# An antibody interface on a CENP-V/GFA domain

The surface that this antibody covers on its target, a CENP-V/GFA domain-containing protein from Pseudomonadota, is built from strands, neighboring loops and a short helical segment. The binder is an Fv, a pair of heavy-chain and light-chain variable domains.

Target sequence: MSETATHKGSCHCGAVAFEADLDLSGVIECNCTHCYRKGLMLGFVSPDAFRLIRGEDRLSEYLFNRHVISHRFCRVCGVEPFGAGKSPDGRDMIAVNVRTLDDVEPWTIETIRFDGLNKL

Starting binder sequences: VH: QVQLVQSGAEVKKPGASVKVSCKASGYTLDYSKINWMRQAPGQGLEWMGWIDIDDGKTTYADKFQGRVTFTLDTSISTAYMELSRLRSDDTAVYYCARPSRFLTPSRQYFAIWGQGTLVTVSS VL: DVVMTQSPLSLPVTLGQPASISCRSSQSLLKSKRNDYLHWYLQKPGQSPQLLIYLAKYRYSGVPDRFSGSGSGTDFTLKISRVEAEDVGVYYCMQSLKDPLTFGQGTKLEIK

Modelled complex:
């Protein structure tokens, strides 16, 4: 049930593509004003478990909330496939939007709700 | 779009110091590391170390420990490399470089390079 | 330190012909069976290096598809399927797994 597997994902138009080795049992839904509006479902991985396959030149960045997370979105179709930031202990992390994974049905994912509105 | 623009060429005498600037243009500095490399005339590339833009932490290659200092001025999106007690074998082109902005703040694959700064050390 | 060894060091090639450059590391660059932390750069005459291939096999944005990278662990290859005049310069492999980051000696590609 709780296993790390390699997942491929992309934005909607396909200009940005990636792989991530992630465990779907720890997926976060954050209620901060940005994550809420985008409907992000985030799986966190170390950078060593993430590979951008193509589309680096198609990404744009959104920073807010003291620039804690760099939210990366496709400037062609607007989808945010992943973000980058640091964990509380200072380690680099990738926040994968599991809604962008090819073989994952989002409605089957049990998420952990995080109160980003009040705690961030 | 995104560029690193370095300060101009310098001529120094042995024993002096040099400070090379590396200014990011097209964006403010983000979550990344600025790396410094050098290339002596006719030679290959040598890594000198890096500074983390996020927290200012530095790593220096052992060869340069004690002679090199990396600093940041984030208000003007500029990194600096200062090398002291210069010797003639410090004559090289000095480069700043960083990962692509969007390839994450992870392992260093230098997508963006400054144009290089020639430092000549001669008596 | 991880030693990076390139061969050949000089590579004269006829226009339109393939070229192949080898890079060998003194230690495995494969981390946790996931990524090889090996990258390829081209330094054209009078220019700064430019990234060609990252993580052994992924082409950086804007790099023509005649360039490809392969290999894993300690042995890596950069291939150019048909050499063009603009491909002239010095090719470097680099490892980014362990500090200090280290480069190969360079392979100078020239048109014969």
């Amino acid at each position: 049930m709780s296993e790390t597997a390699t997942h491929k994902g992309s934005c909607h138009c396909g200009a940005v593509a990636f792989e991530a080795d992630l465990d779907l049992s720890g997926v976060i839904e954050c209620n901060c004003t940005h994550c809420y509006r985008k409907g992000l479902m985030l799986g966190f991985v170390s950078p060593d478990a993430f590979r951008l396959i193509r589309g680096e030149d198609r990404l744009s960045e959104y920073l807010f909330n003291r620039h804690v997370i760099s939210h990366r979105f496709c400037r062609v179709c607007g989808v945010e496939p992943f973000g980058a930031g640091k964990s509380p202990d200072g380690r680099d992390m990738i926040a994968v939007n599991v809604r962008t994974l090819d073989d994952v049905e989002p409605w089957t994912i049990e998420t952990i709700r995080f109160d980003g509105l009040n705690k961030l | 779009q995104v560029q690193l623009v370095q300060s101009g060429a310098e001529v120094k005498k042995p024993g002096a110091s040099v400070k090379v600037s590396c200014k990011a243009s097209g964006y403010t500095l983000d979550y990344s590391k600025i790396n410094w490399m050098r290339q002596a005339p006719g030679q290959g590339l040598e890594w000198m170390g890096w500074i983390d833009i996020d927290d200012g932490k530095t790593t220096y290659a052992d060869k340069f420990q004690g002679r090199v200092t990396f600093t940041l001025d984030t208000s003007i999106s500029t990194a600096y490399m200062e090398l002291s007690r210069l010797r003639s074998d410090d004559t090289a082109v000095y480069y700043c470089a960083r990962p692509s902005r969007f390839l994450t703040p992870s392992r260093q694959y230098f997508a963006i390079w400054g144009q290089g700064t020639l430092v000549t050390v001669s008596s | 330190d991880v030693v990076m060894t390139q061969s050949p060091l000089s590579l004269p090639v006829t226009l339109g012909q393939p070229a192949s450059i080898s890079c060998r590391s003194s230690q495995s660059l494969l981390k946790s069976k996931r990524n090889d932390y090996l990258h390829w750069y081209l330094q054209k005459p009078g220019q700064s290096p430019q990234l060609l291939i990252y993580l052994a096999k992924y082409r950086y944005s804007g790099v023509p598809d005649r360039f490809s990278g392969s290999g894993s662990g300690t042995d890596f290859t950069l291939k150019i399927s048909r050499v063009e005049a603009e491909d002239v310069g010095v090719y470097y492999c680099m490892q980014s797994l362990k500090d200090p980051l280290t480069f190969g000696q360079g392979t100078k590609l020239e048109i014969k």

Numbering is sequential along each chain and follows no antibody scheme. The target's strands present Arg51, Leu52, Ile53, Leu59, Ser60, Glu61 and Arg72, its helix presents Glu56 and Asp57, and its loops present Pro47, Asp48 and His67.

All structures and effects on binding described here are computed predictions, not laboratory measurements. Each mutant is made from, and compared with, the best design so far, called the working design.

## Heavy-chain CDR3 and the target's strands

Heavy-chain F102D is a predicted loss for binding. In the starting design, Phe102 rests against target Glu56, Leu59, Ser60, Glu61 and Arg72, and its backbone hydrogen-bonds to Arg72. The mutant cannot be placed reliably on the target. Aspartate probably covers too little of this patch, and it would bring a negative charge near two glutamates. Phenylalanine stays.

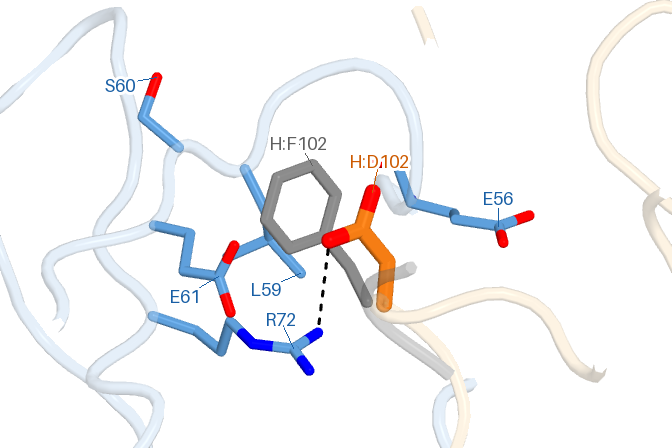
Heavy-chain F102D is shown with the old side chain in gray, the new one in orange, and target Glu56, Leu59, Ser60, Glu61 and Arg72 in blue. Only one of the repeated predictions is pictured each time, with dashes for its possible hydrogen bonds; a bond that most other predictions lack is treated as absent in the text.

## Light-chain CDR1, CDR2 and the adjoining framework

The light-chain S61I mutant is expected to bind less tightly than the working design. Ser61, in CDR2, lies against target Asp57 and hydrogen-bonds to its backbone. The mutant's binding geometry is uncertain, but isoleucine lacks a hydroxyl and adds branched bulk, which plausibly suits this acidic helix poorly. Serine is retained.

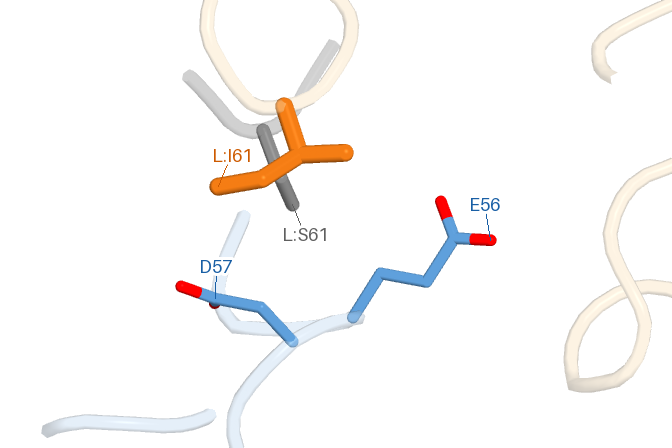
Light-chain S61I is shown beside target Glu56 and Asp57.

The predicted effect of light-chain N35Y on binding is detrimental. Asn35, in CDR1, hydrogen-bonds to the backbone of target Asp48 and to target Arg51, against which it also packs. A compact amide can donate and accept hydrogen bonds where a tyrosine ring may not fit, although no dependable model of the mutant complex confirms this. The mutation is dropped.

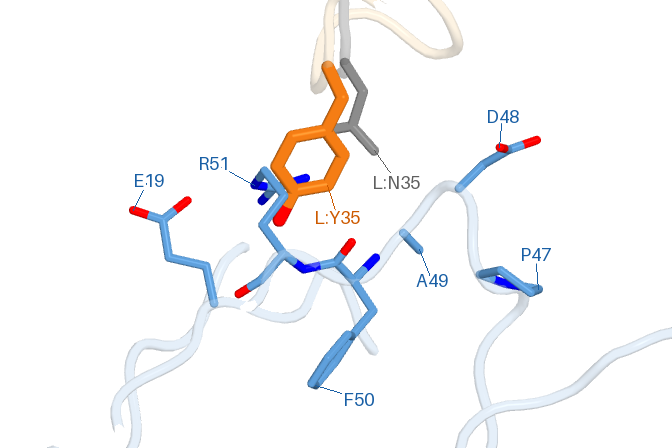
Light-chain N35Y is superimposed on the earlier design's pose, with target Glu19 and Pro47 through Arg51.

Computed binding strength for the light-chain Y54I mutant seems lower than for the working design. Tyr54, a framework residue just before CDR2, hydrogen-bonds to the backbone of target Leu52. Isoleucine has neither the reach nor the polar group for that bond, which may explain why the mutant finds no convincing position. Tyrosine stays.

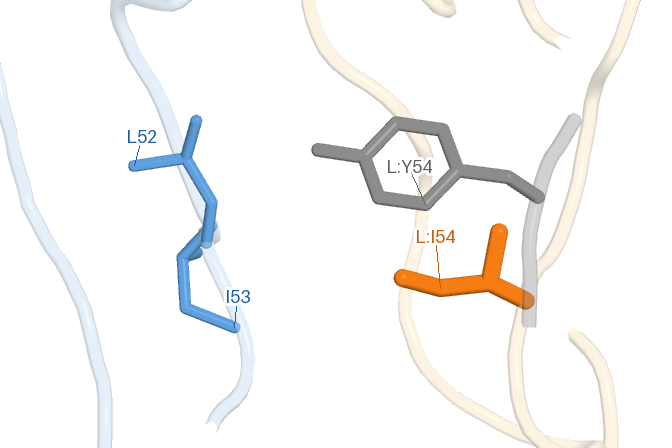
Light-chain Y54I is shown with target Leu52 and Ile53.

The binder bearing light-chain D36N is predicted to stick to the target far better than the working design. Neither aspartate nor asparagine at this CDR1 position makes a consistent target contact, but the neighbors change theirs. Light-chain Arg34 gives up its packing and salt bridge with target Asp21 and settles against target Thr6 and Arg51. Light-chain Asn35 gains a hydrogen bond to the backbone of target Phe50.

Because the mutation removes a charge while nearly preserving shape, it may act by changing how the loop sits. The D36N mutant becomes the working design.

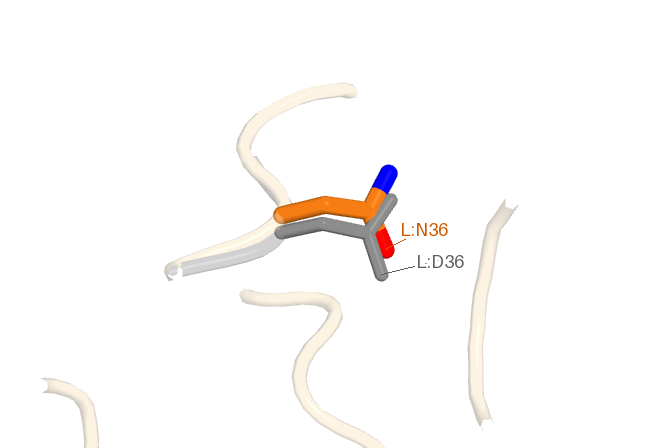
Light-chain D36N is shown with no target residue close enough to be drawn.

The light-chain L55W mutant is expected to show much weaker binding than the new working design. Leu55, in CDR2, only grazes target Arg51. Light contact need not mean spare room, and tryptophan's large indole may crowd the site, though the mutant complex is too uncertain to tell. Leucine is kept.

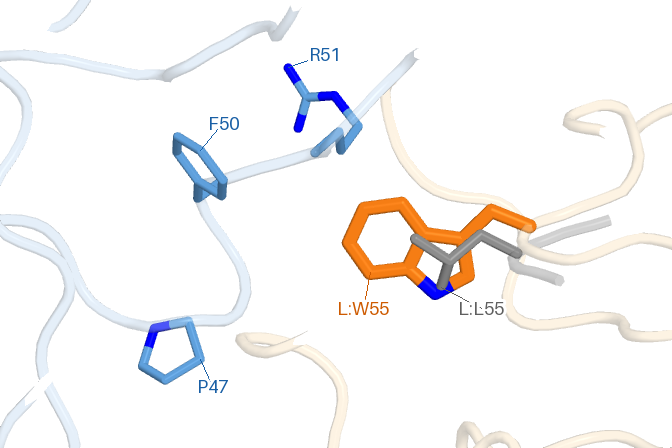
Light-chain L55W is shown near target Pro47, Phe50 and Arg51.

## Heavy-chain CDR2 and CDR3

Heavy-chain D52W is a large predicted loss for binding. Asp52, in CDR2, forms a salt bridge with target Lys86 in the starting design but has no persistent target contact in the working design. The mutant has no well-defined placement, so contacts do not explain the result. Tryptophan might disturb the binder's own loop packing, and it is not carried forward.

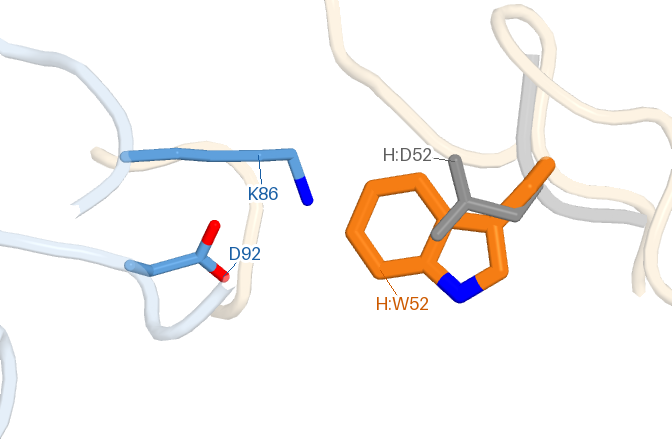
Heavy-chain D52W is shown with target Lys86 and Asp92.

Heavy-chain F102D, now made alongside light-chain Asn36, gives a mutant predicted to bind far less tightly than the working design. Here Phe102 covers target Leu59, Ser60, Glu61 and Arg72 and keeps its backbone hydrogen bond to Arg72. Aspartate again leaves the complex unresolved and is rejected. A loss in both backgrounds suggests that this patch prefers a broad nonpolar face to a small charged group.

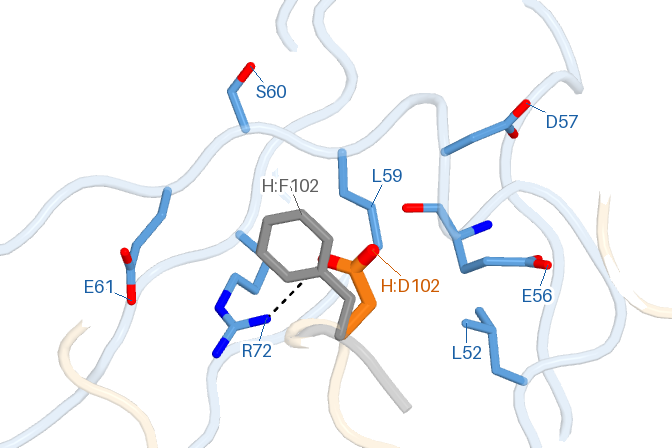
Heavy-chain F102D is shown among target residues including Glu56, Leu59, Ser60, Glu61 and Arg72.

## Tyrosines facing target Asp48, His67 and Leu52

The modelled effect of light-chain Y37L on binding is unfavorable. Tyr37, in CDR1, hydrogen-bonds to target Asp48, whereas the shorter, nonpolar leucine makes no lasting target contact. The bond from light-chain Asn35 to the backbone of target Phe50 also disappears. Tyrosine may therefore both engage the carboxylate and support its own loop, and it is retained.

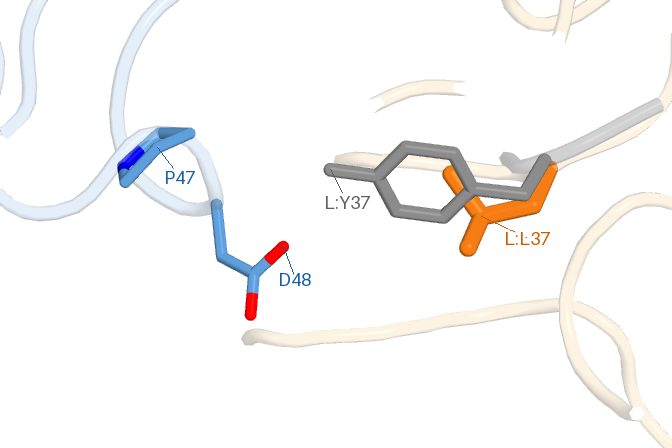
Light-chain Y37L is shown beside target Pro47 and Asp48.

Predicted binding strength for the heavy-chain Y31F mutant seems about level with the working design. Tyr31, in CDR1, hydrogen-bonds to the backbone of target His67 and Val68, while phenylalanine, lacking the hydroxyl, merely brushes His67. These bonds apparently add little, perhaps because water can satisfy the same groups. The working design is unchanged.

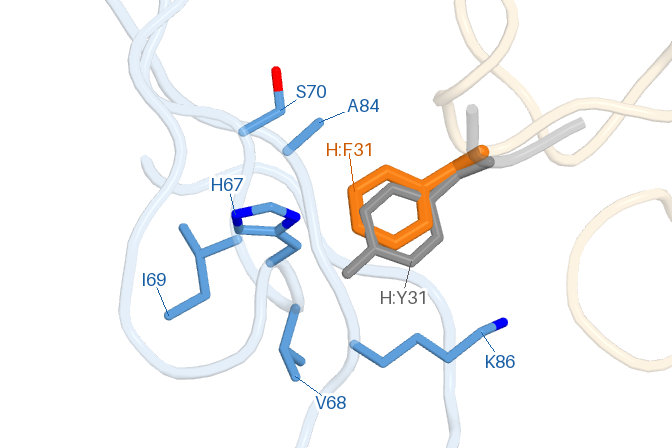
Heavy-chain Y31F is shown with target His67 through Ser70, Ala84 and Lys86.

The binder bearing light-chain Y54F is predicted to hold the target far more weakly than the working design. Phenylalanine keeps the ring but cannot make the hydrogen bond to the backbone of target Leu52, and no trustworthy bound arrangement emerges. Both isoleucine and phenylalanine fall short here, which points to the hydroxyl as the important feature. Tyr54 stays. Comparison with heavy-chain Y31F shows how much the predicted cost of one chemical change depends on its site.

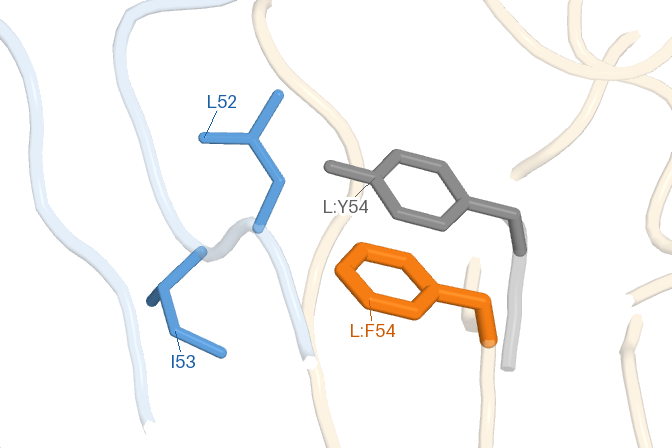
Light-chain Y54F is shown next to target Leu52 and Ile53.

The light-chain Y37R mutant is expected to show much weaker binding than the working design. In principle, arginine could replace the tyrosine's hydrogen bond to target Asp48 with a salt bridge, yet the mutant cannot be positioned with confidence. Its flexible, charged side chain may fit poorly in a loop already rich in lysine and arginine. Together with Y37L, this suggests a preference for a rigid ring with a polar tip, and Tyr37 remains.

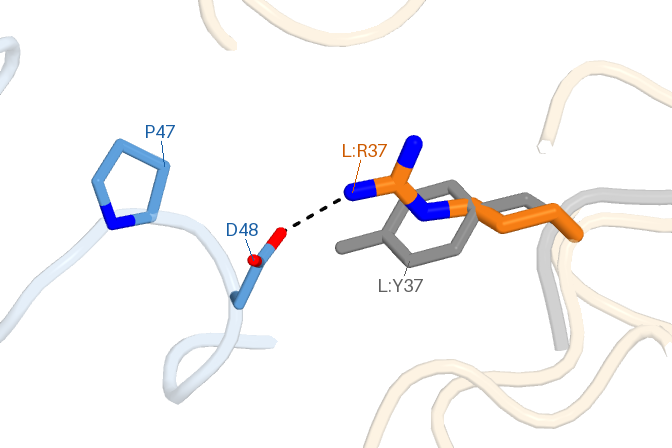
Light-chain Y37R is shown with target Pro47 and Asp48.

## Light-chain loops at target Glu56 and Asp48

Light-chain Y60I is a predicted gain for binding. In the working design, Tyr60 of CDR2 makes only glancing contact with target Glu56, whereas isoleucine packs against it. The smaller aliphatic side chain may fit better along the glutamate's methylene groups. Elsewhere, heavy-chain Asp30 no longer lies close to the like charge of target Glu61, which could also help. Ile60 joins Asn36 in the working design.

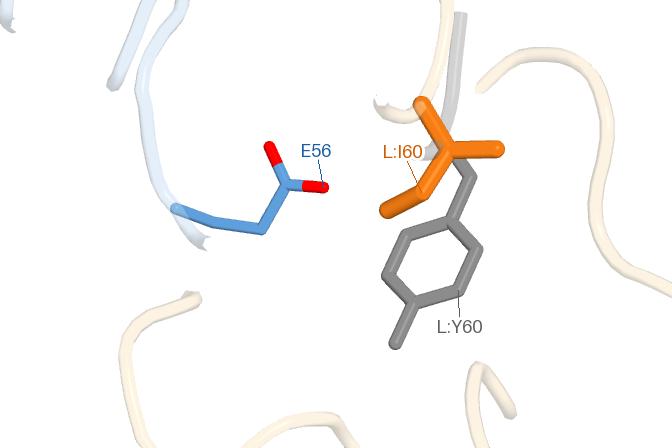
Light-chain Y60I is shown beside target Glu56.

The light-chain I60R mutant should, by prediction, bind about as well as the working design. Arginine exchanges isoleucine's packing on target Glu56 for a salt bridge, and heavy-chain Arg101 comes to rest against target Glu61. However, light-chain Ser61 loses a hydrogen bond to target Glu56, and the backbone of heavy-chain Phe102 loses its bond to target Arg72. The gains and losses may roughly cancel. Isoleucine is kept.

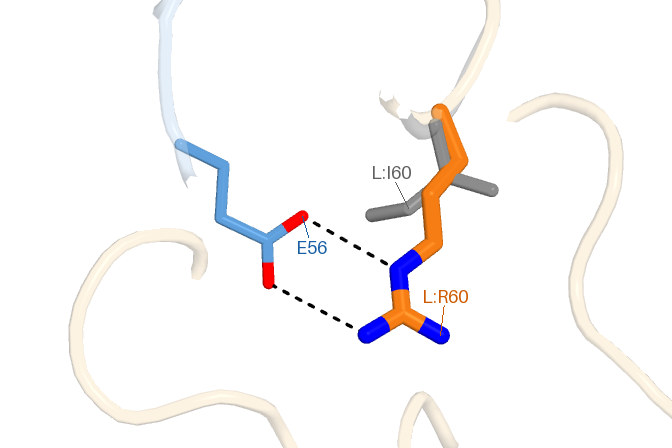
Light-chain I60R is shown with target Glu56.

The computed effect of light-chain S32G on binding is favorable. Ser32, in CDR1, sits against target Asp48, which glycine scarcely reaches. In exchange, light-chain Lys33 gains a hydrogen bond to the backbone of target Thr4 and packs against target Asp21, while heavy-chain Arg101 meets target Glu61. Glycine permits backbone angles that other residues disfavor, so it may let the loop present its other side chains better. The mutation is carried forward.

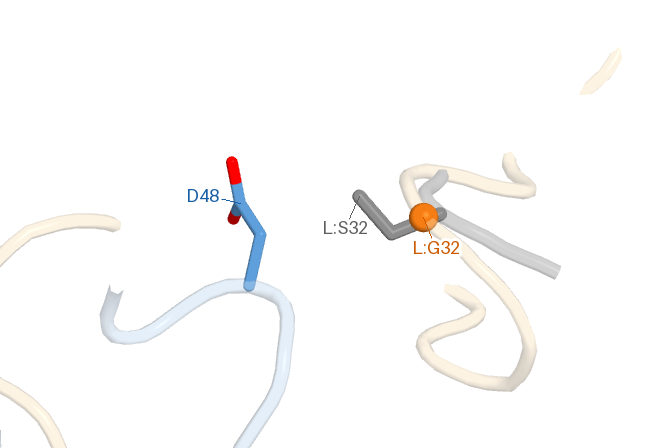
Light-chain S32G is shown near target Asp48.

## The whole interface

The best design of the series carries light-chain S32G, D36N and Y60I, with the heavy chain unchanged. It is predicted to bind far better than the starting design, and its interface is modelled with confidence.

Final binder sequences: VH: QVQLVQSGAEVKKPGASVKVSCKASGYTLDYSKINWMRQAPGQGLEWMGWIDIDDGKTTYADKFQGRVTFTLDTSISTAYMELSRLRSDDTAVYYCARPSRFLTPSRQYFAIWGQGTLVTVSS VL: DVVMTQSPLSLPVTLGQPASISCRSSQSLLKGKRNNYLHWYLQKPGQSPQLLIYLAKYRISGVPDRFSGSGSGTDFTLKISRVEAEDVGVYYCMQSLKDPLTFGQGTKLEIK

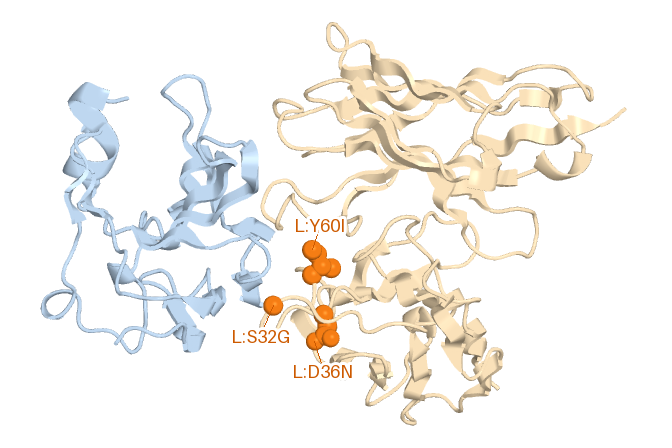
The whole final complex is shown with the target in pale blue, the binder in pale orange, and the side chains that differ from the start as orange spheres.

On the heavy chain, the predictions favor the nonpolar ring of Phe102 across target Leu59, Ser60, Glu61 and Arg72. In the final model, heavy-chain Arg101 and Arg107 add salt bridges to target Glu61 and Asp48, respectively, although no mutant tests them. The hydroxyl of heavy-chain Tyr31 appears dispensable.

On the light chain, the predictions favor well-placed hydrogen-bonding groups: Tyr54 for the backbone of target Leu52, Tyr37 for target Asp48, a compact Asn35 for the target stretch from Pro47 to Arg51, and a small, polar Ser61 for the acidic helix. Light-chain CDR1 fares better with glycine at position 32 and neutral asparagine at 36, probably through their effects on neighboring residues. At light-chain position 60, isoleucine and arginine serve about equally well against target Glu56.

The predictions argue against extra bulk at light-chain positions 35, 55 and 61 or heavy-chain position 52, against aspartate at heavy-chain position 102, and against replacing light-chain Tyr37 or Tyr54, even when the substitute offers a complementary charge or nearly the same shape.